# A helical minibinder against a ferritin-like diiron protein

The surface that this binder covers, on a ferritin-like diiron domain-containing protein from Planctomycetota, is assembled from three stretches of chain. One presents a tryptophan in a loop, followed by a helix bearing glutamate, valine, tyrosine and lysine. Another contributes a small patch of leucine and valine. The third, near the C-terminus, mixes leucines with charged and polar residues.

Target sequence: MASEALINQLNEILKHEWTGVAQYSQASFIIEGVWREVYADKFLGDAKESFGHAQLVGEKISALGGVPVATRNEIKQSKNLVEVLEFSRDFEAKAVEMYTQAIELAEPQRSLVVFLEDILKEEQEGVDEYTKLLRDTPASHASMSGEPVRKSG

Starting binder sequence: NEYVREFEEGLTFLKDNGLGLSSFEFFHEKMMKKLAKRGVDDEVKEEIEEIYEEFIEEYLEEYLSR

The binder has 66 residues in three helices. Helix 1 and the loop after it lie against target W35, Y39, L81 and V82. Helix 2 extends from target K132 and L133 across to V38 and E37, and helix 3 meets target T137 and P138.

All structures and effects on binding described here are computed estimates, presumably reasonable but not measured. Each trial edits the reference, meaning the best design so far, and is compared with it.

## 1. N to W at position 17

Binder N17, in helix 1, only grazes target N80 and V82. With tryptophan in its place, predicted binding is much weaker, and the starting design remains the reference. The variant cannot be placed on the target with confidence, so its contacts are unknown. The large indole ring may need more room than this edge of the interface offers.

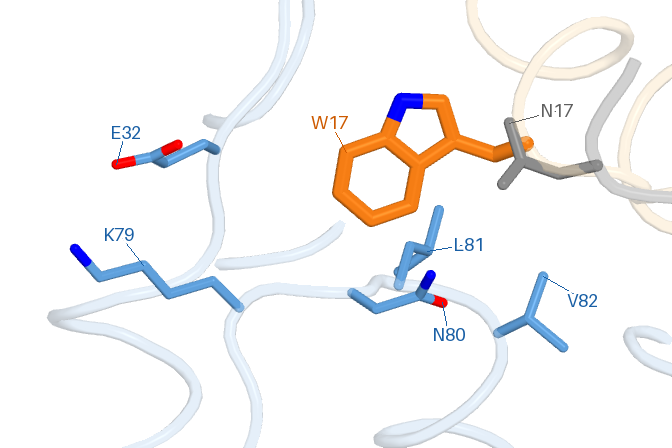
N to W at binder position 17, with the old side chain in gray, the new one in orange, and target E32, K79, N80, L81 and V82 in blue. Only one of the repeated predictions is pictured each time, with dashes for its possible hydrogen bonds; only those that persist from model to model count as bonds in the text.

## 2. R to V at position 38

In helix 2, binder R38 forms a salt bridge with target E37. The valine variant is predicted to bind far more weakly and is set aside. No reliable bound arrangement emerges. Valine has neither the charge nor the reach to pair with the glutamate, and its branching near the backbone suits a helix less well; either could contribute.

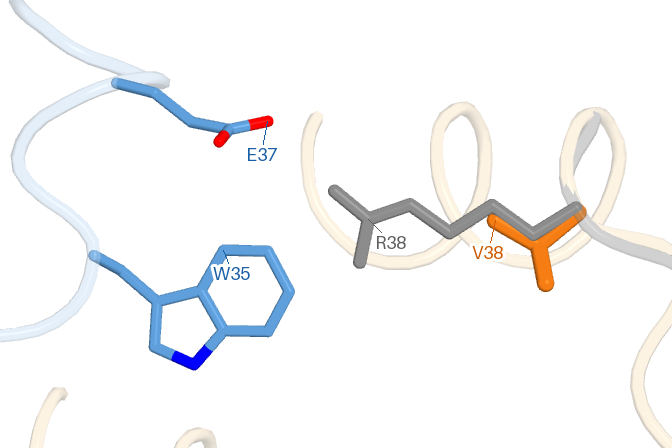
R to V at position 38, laid onto the reference pose beside target W35 and E37.

## 3. L to I at position 14

Binder L14, in helix 1, rests against target Y39. Isoleucine reduces predicted binding, so leucine stays. The variant's placement on the target is uncertain. Because these side chains are equal in size and similarly nonpolar, shape is the likely cause: isoleucine branches closer to the backbone and may sit less comfortably in this helix.

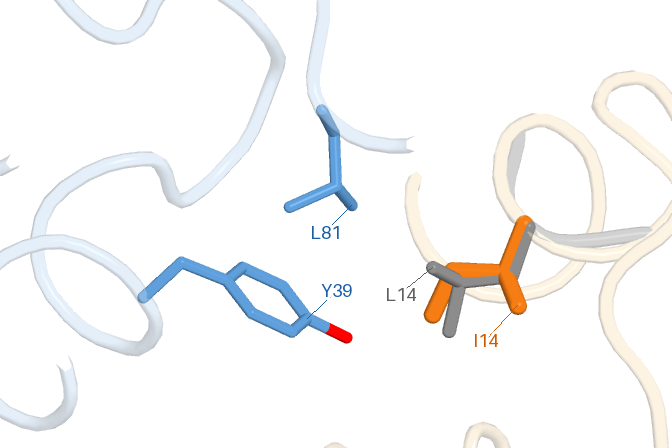
L to I at position 14, superimposed on the reference pose with target Y39 and L81.

## 4. L to Y at position 19

From the loop between helices 1 and 2, binder L19 contacts target V82 and L85. The change to tyrosine is computed to be strongly unfavorable and is not kept. The prediction offers no dependable complex to inspect. A long, rigid ring with a polar tip plausibly fits this aliphatic patch less well than leucine does.

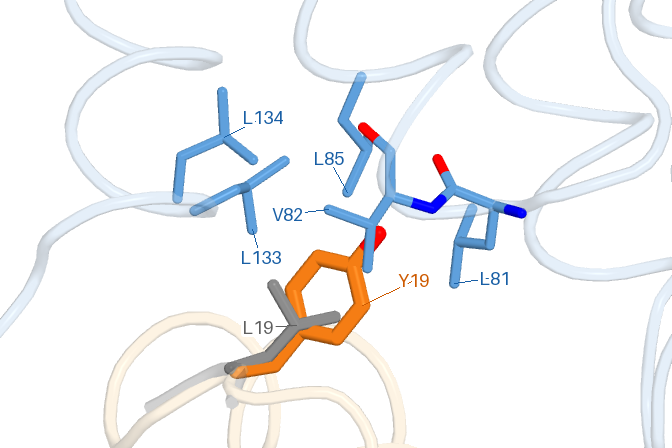
L to Y at position 19, laid onto the reference pose among target L81, V82, L85, L133 and L134.

## 5. F to Y at position 27

Binder F27, in helix 2, lies against target W35 and V38, and the edit adds a hydroxyl to its ring. Predicted binding is improved, and this variant becomes the reference.

Y27 keeps those contacts, reaches target V34 and Y39, and hydrogen bonds to the backbone of W35. Nearby, binder F13 gains target V34, while binder L14 loses Y39. Binder K34 gives up its salt bridge with target E37 and touches W35 and D41. The gain may come from supplying a backbone group with a polar partner while preserving the nonpolar contact.

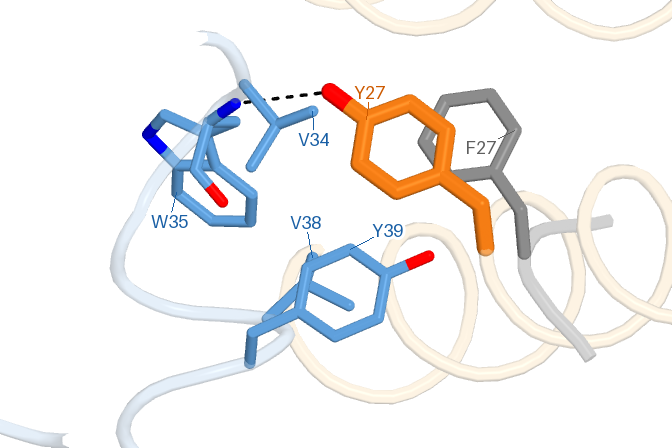
F to Y at position 27, with target V34, W35, V38 and Y39.

## 6. V to E at position 4

Binder V4, early in helix 1, has no lasting contact with the target. Predicted binding is weaker with glutamate, and the edit is dropped. E4 has no steady partner either, but binder E6 loses its hydrogen bond to target W35, binder F13 shifts from target G33 and V34 to W35, and binder L14 regains Y39. Helix 1 may settle differently, although no direct contact explains the result.

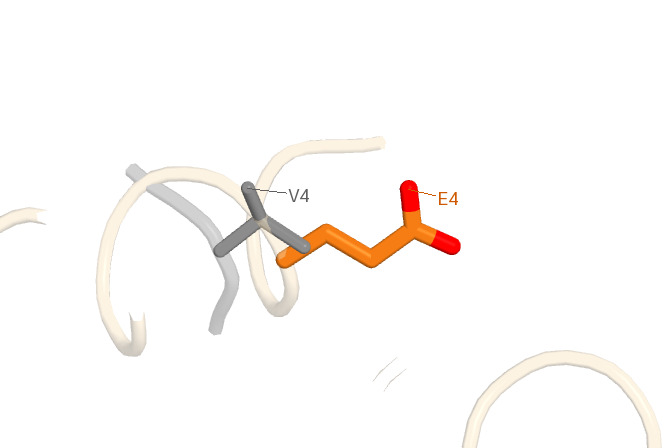
V to E at position 4, with no target residue close enough to be drawn.

## 7. S to D at position 22

Near the start of helix 2, binder S22 touches target K132. The aspartate variant is predicted to bind much more tightly and becomes the reference, now carrying D22 and Y27.

D22 retains the contact with K132 and adds a salt bridge to target R135. The neighboring binder L21 trades target P138 for T137, to which its backbone also hydrogen bonds, and binder Y59 gains a hydrogen bond to target D136. A carboxylate complements this basic part of the surface, and the new ion pair probably helps to seat the adjoining target loop against the binder.

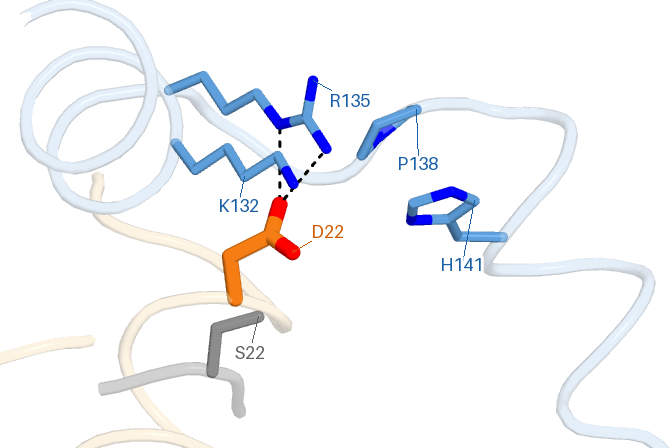
S to D at position 22, with target K132, R135, P138 and H141.

## 8. D to Q at position 22

Binder D22, which touches target K132 and pairs with R135, is exchanged for a longer, neutral amide. Predicted binding is greatly reduced, and aspartate is retained. Q22 still meets K132, but the salt bridge disappears, as do the hydrogen bonds from binder Y59 to target D136 and from binder Y63 to the backbone of target T137. Since serine and glutamine both fall well short of aspartate, negative charge appears to matter more here than polarity alone.

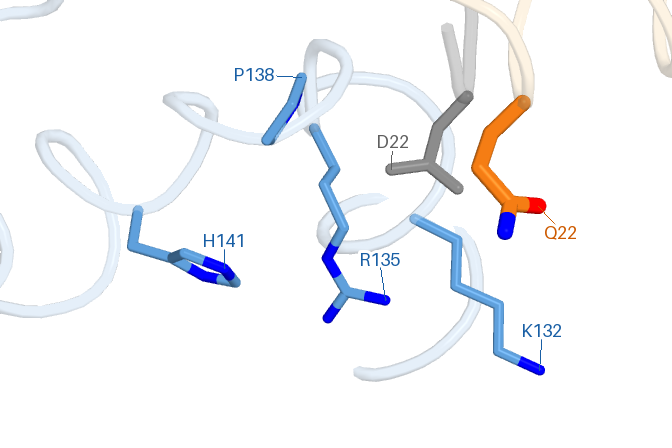
D to Q at position 22, with target K132, R135, P138 and H141.

## 9. R to Q at position 38

In the current reference, binder R38 leans on target W35 as well as pairing with E37. Glutamine gives much weaker predicted binding, leaving the reference as it is. Q38 makes no persistent target contact; elsewhere, binder Y27 loses target Y39 and binder Y59 loses its bond to D136. Glutamine is well suited to helices, so the shortcoming it shares with valine is probably the absence of a long, positively charged side chain.

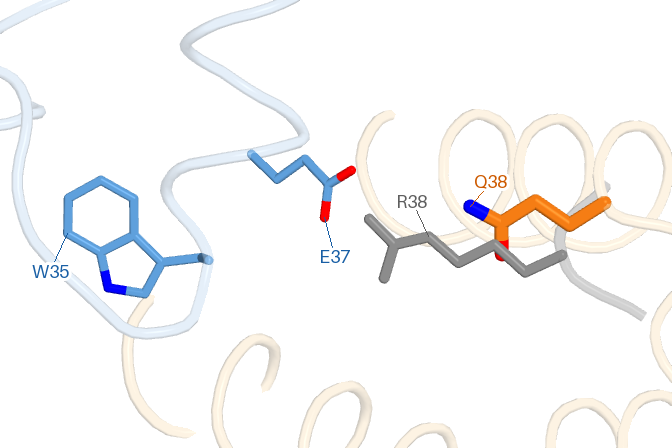
R to Q at position 38, with target W35 and E37.

## 10. R to E at position 38 and E to K at position 57

Two charges are reversed together. Binder R38 contacts target W35 and E37, whereas binder E57, in helix 3, has no regular target partner. The pair is computed to be unfavorable, and neither edit is carried forward.

Neither new side chain engages the target steadily, and binder K34 loses a salt bridge with target D41. Removing the arginine is a plausible cause, but the two effects cannot be separated. The contacts do not explain why the penalty is milder than with glutamine.

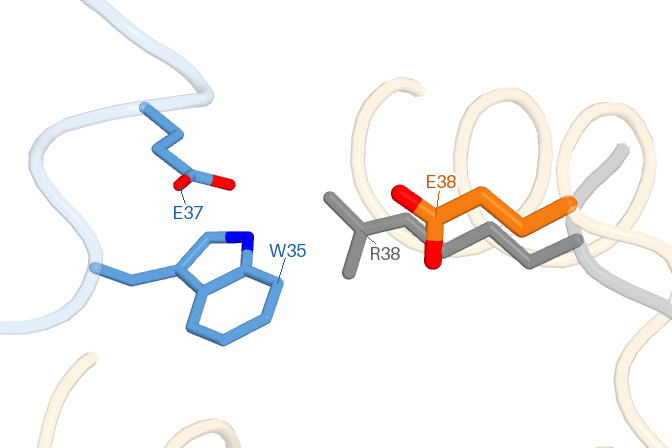
R to E at position 38, with target W35 and E37.

## 11. F to I at position 13

The ring of binder F13, in helix 1, spans target G33, V34 and L81. With isoleucine, the design is predicted to bind much more weakly and is discarded. I13 merely brushes V34, and in helix 3 binder Y59 and L60 lose target T137 and A142, respectively. The shorter, branched side chain seems unable to bridge the two target segments that the ring connects.

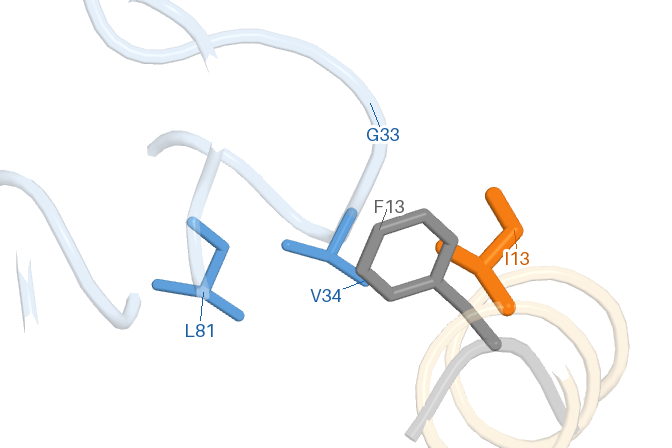
F to I at position 13, with target G33, V34 and L81.

## 12. L to Y at position 19

The edit of trial 4 recurs in a reference containing D22 and Y27, where binder L19 sits against target L134. Predicted binding is again far weaker, so L19 is kept. Once more the variant's position on the target is unresolved. The same result in two backgrounds suggests that tyrosine is a poor match for the binder loop or the nonpolar surface it faces.

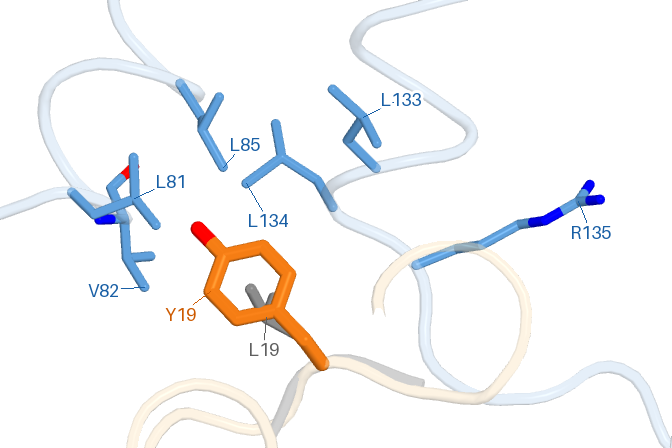
L to Y at position 19, overlaid on the reference pose with target L81, V82, L85, L133, L134 and R135.

## 13. F to Y at position 26

Binder F26, in helix 2, nestles among target Y39, K42 and L133. Adding a hydroxyl leaves predicted binding essentially unchanged, and the reference keeps phenylalanine. Y26 holds the same partners and also touches target V38, but forms no hydrogen bond with the target. The ring apparently does the work, with the hydroxyl simply tolerated.

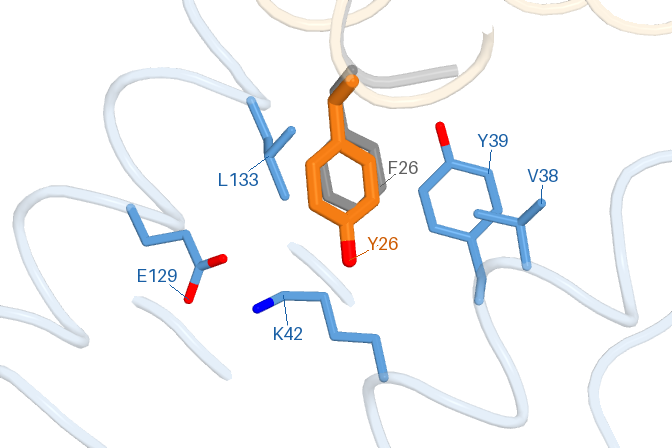
F to Y at position 26, with target V38, Y39, K42, E129 and L133.

## 14. F to Y at position 13 and Y to L at position 27

Binder F13 contacts target G33, V34 and L81. Binder Y27 contacts target V34, W35, V38 and Y39 and hydrogen bonds to the W35 backbone. With both edits, predicted binding is much stronger, and the variant becomes the reference, with D22 retained.

Y13 lies against target W35, L81 and V82 and hydrogen bonds to the V82 backbone. L27 only skims target V38 and Y39. Elsewhere, binder E9 gains target V34 and binder E6 comes near the like-charged target E37, while binder S23 loses its hydrogen bond to target L133 and binder K34 its salt bridge with D41.

The new anchor at position 13 may outweigh these losses, or the smaller residue at 27 may let the helices settle more favorably. Neither edit is tested alone, so the credit belongs to the pair.

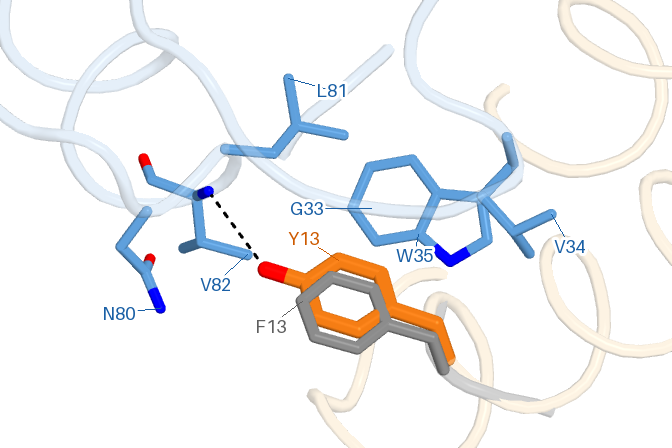
F to Y at position 13, with target G33, V34, W35, N80, L81 and V82.

## 15. Y to R at position 13

Binder Y13 touches target W35, L81 and V82 and bonds to the backbone of the last. Arginine is computed to be highly unfavorable here, and tyrosine stays. No trustworthy binding geometry is found. Arginine can donate hydrogen bonds, but a flexible, charged chain is probably a poor substitute among these nonpolar residues. Together with trial 11, this points to a preference for an aromatic ring.

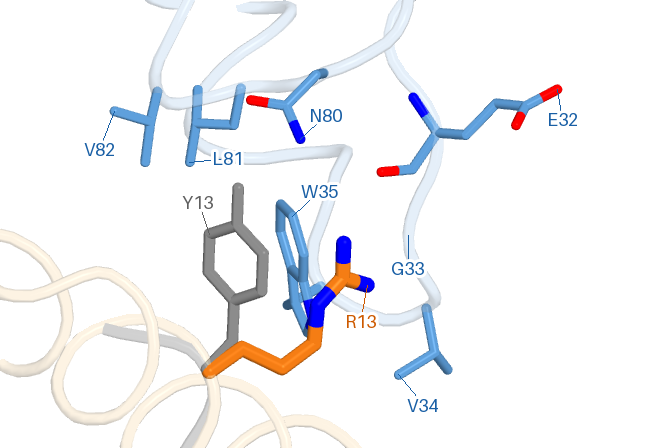
Y to R at position 13, laid onto the reference pose with target E32, G33, V34, W35, N80, L81 and V82.

## 16. F to M at position 26

Binder F26 still contacts target Y39, K42 and L133. Methionine sharply reduces predicted binding and is not adopted. Its contacts cannot be assigned with confidence. As tyrosine is tolerated here and methionine is not, the site likely needs a broad, flat ring, which a slender nonpolar chain cannot imitate.

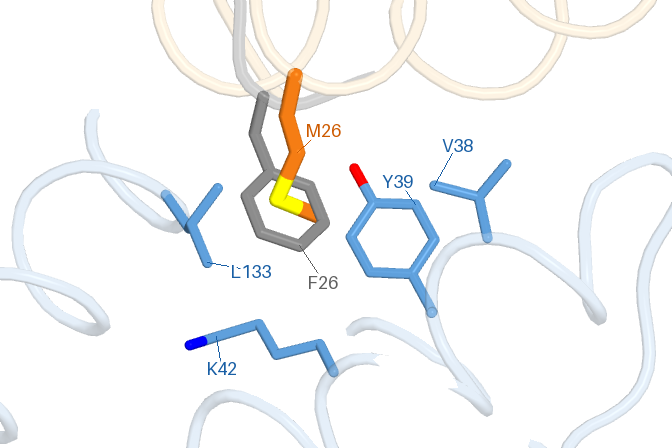
F to M at position 26, with target V38, Y39, K42 and L133.

## 17. L to I at position 14

The edit of trial 3 is applied where binder L14 has only glancing contact with target Y39. The variant is predicted to bind far more weakly, and the reference stands. I14 touches Y39 just as lightly, but the adjacent binder Y13 loses its hydrogen bond to target V82, while binder S23 recovers its bond to the backbone of target L133. In both trials, isoleucine may act indirectly, by disturbing how helix 1 sits.

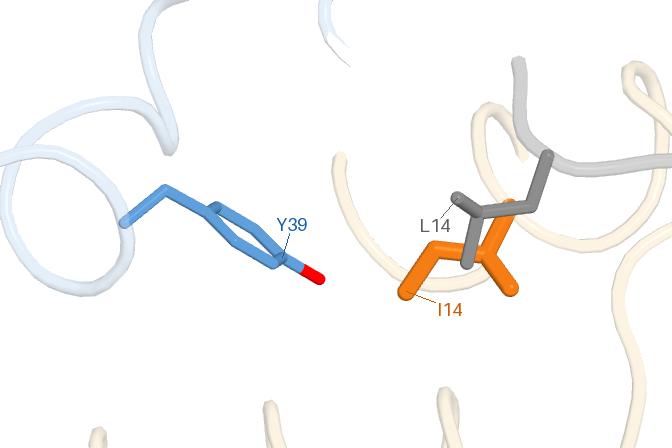
L to I at position 14, with target Y39.

## The final design

The best design overall is that of trial 14, which is predicted to bind much more tightly than the start and has a confidently modelled interface. Its net edits are F to Y at position 13, S to D at position 22 and F to L at position 27.

Final binder sequence: NEYVREFEEGLTYLKDNGLGLDSFEFLHEKMMKKLAKRGVDDEVKEEIEEIYEEFIEEYLEEYLSR

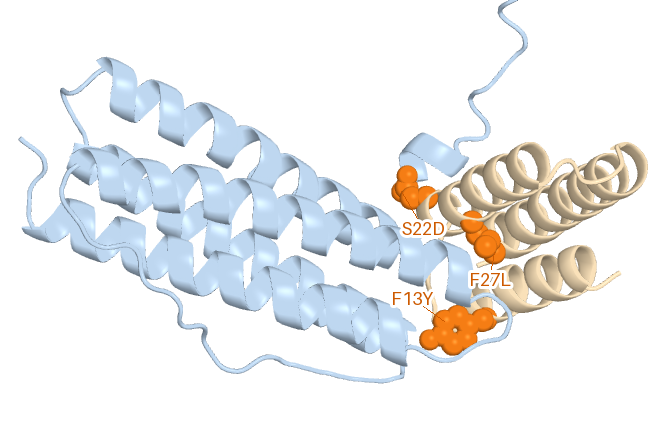
The whole final complex, with the target in pale blue, the binder in pale orange and the side chains that differ from the start as orange spheres.

## What this target wants from a binder

The predictions favor aromatic rings at binder positions 13 and 26. Tyrosine at 13, in combination with leucine at 27, spans target W35, L81 and V82 and bonds to the V82 backbone. Phenylalanine or tyrosine at 26 covers target Y39, K42 and L133. The preference at 27 may depend on context: tyrosine is favored over phenylalanine alongside F13, yet the best design makes little contact there.

They also favor complementary charges along helix 2, with aspartate at 22 for target R135 and arginine at 38 for target E37. Leucine is preferred over the alternatives tried at binder positions 14 and 19. Binder Y59 and Y63 add modelled hydrogen bonds to the target's D136 and T137 loop, although no edit tests them.

The changes to avoid, by these predictions, are nonaromatic replacements at 13 or 26, loss of the matching charge at 22 or 38, large rings at 17 or 19, glutamate at 4 and isoleucine at 14. The last two suggest that even a side chain with little or no target contact can influence how the rest of the interface fits.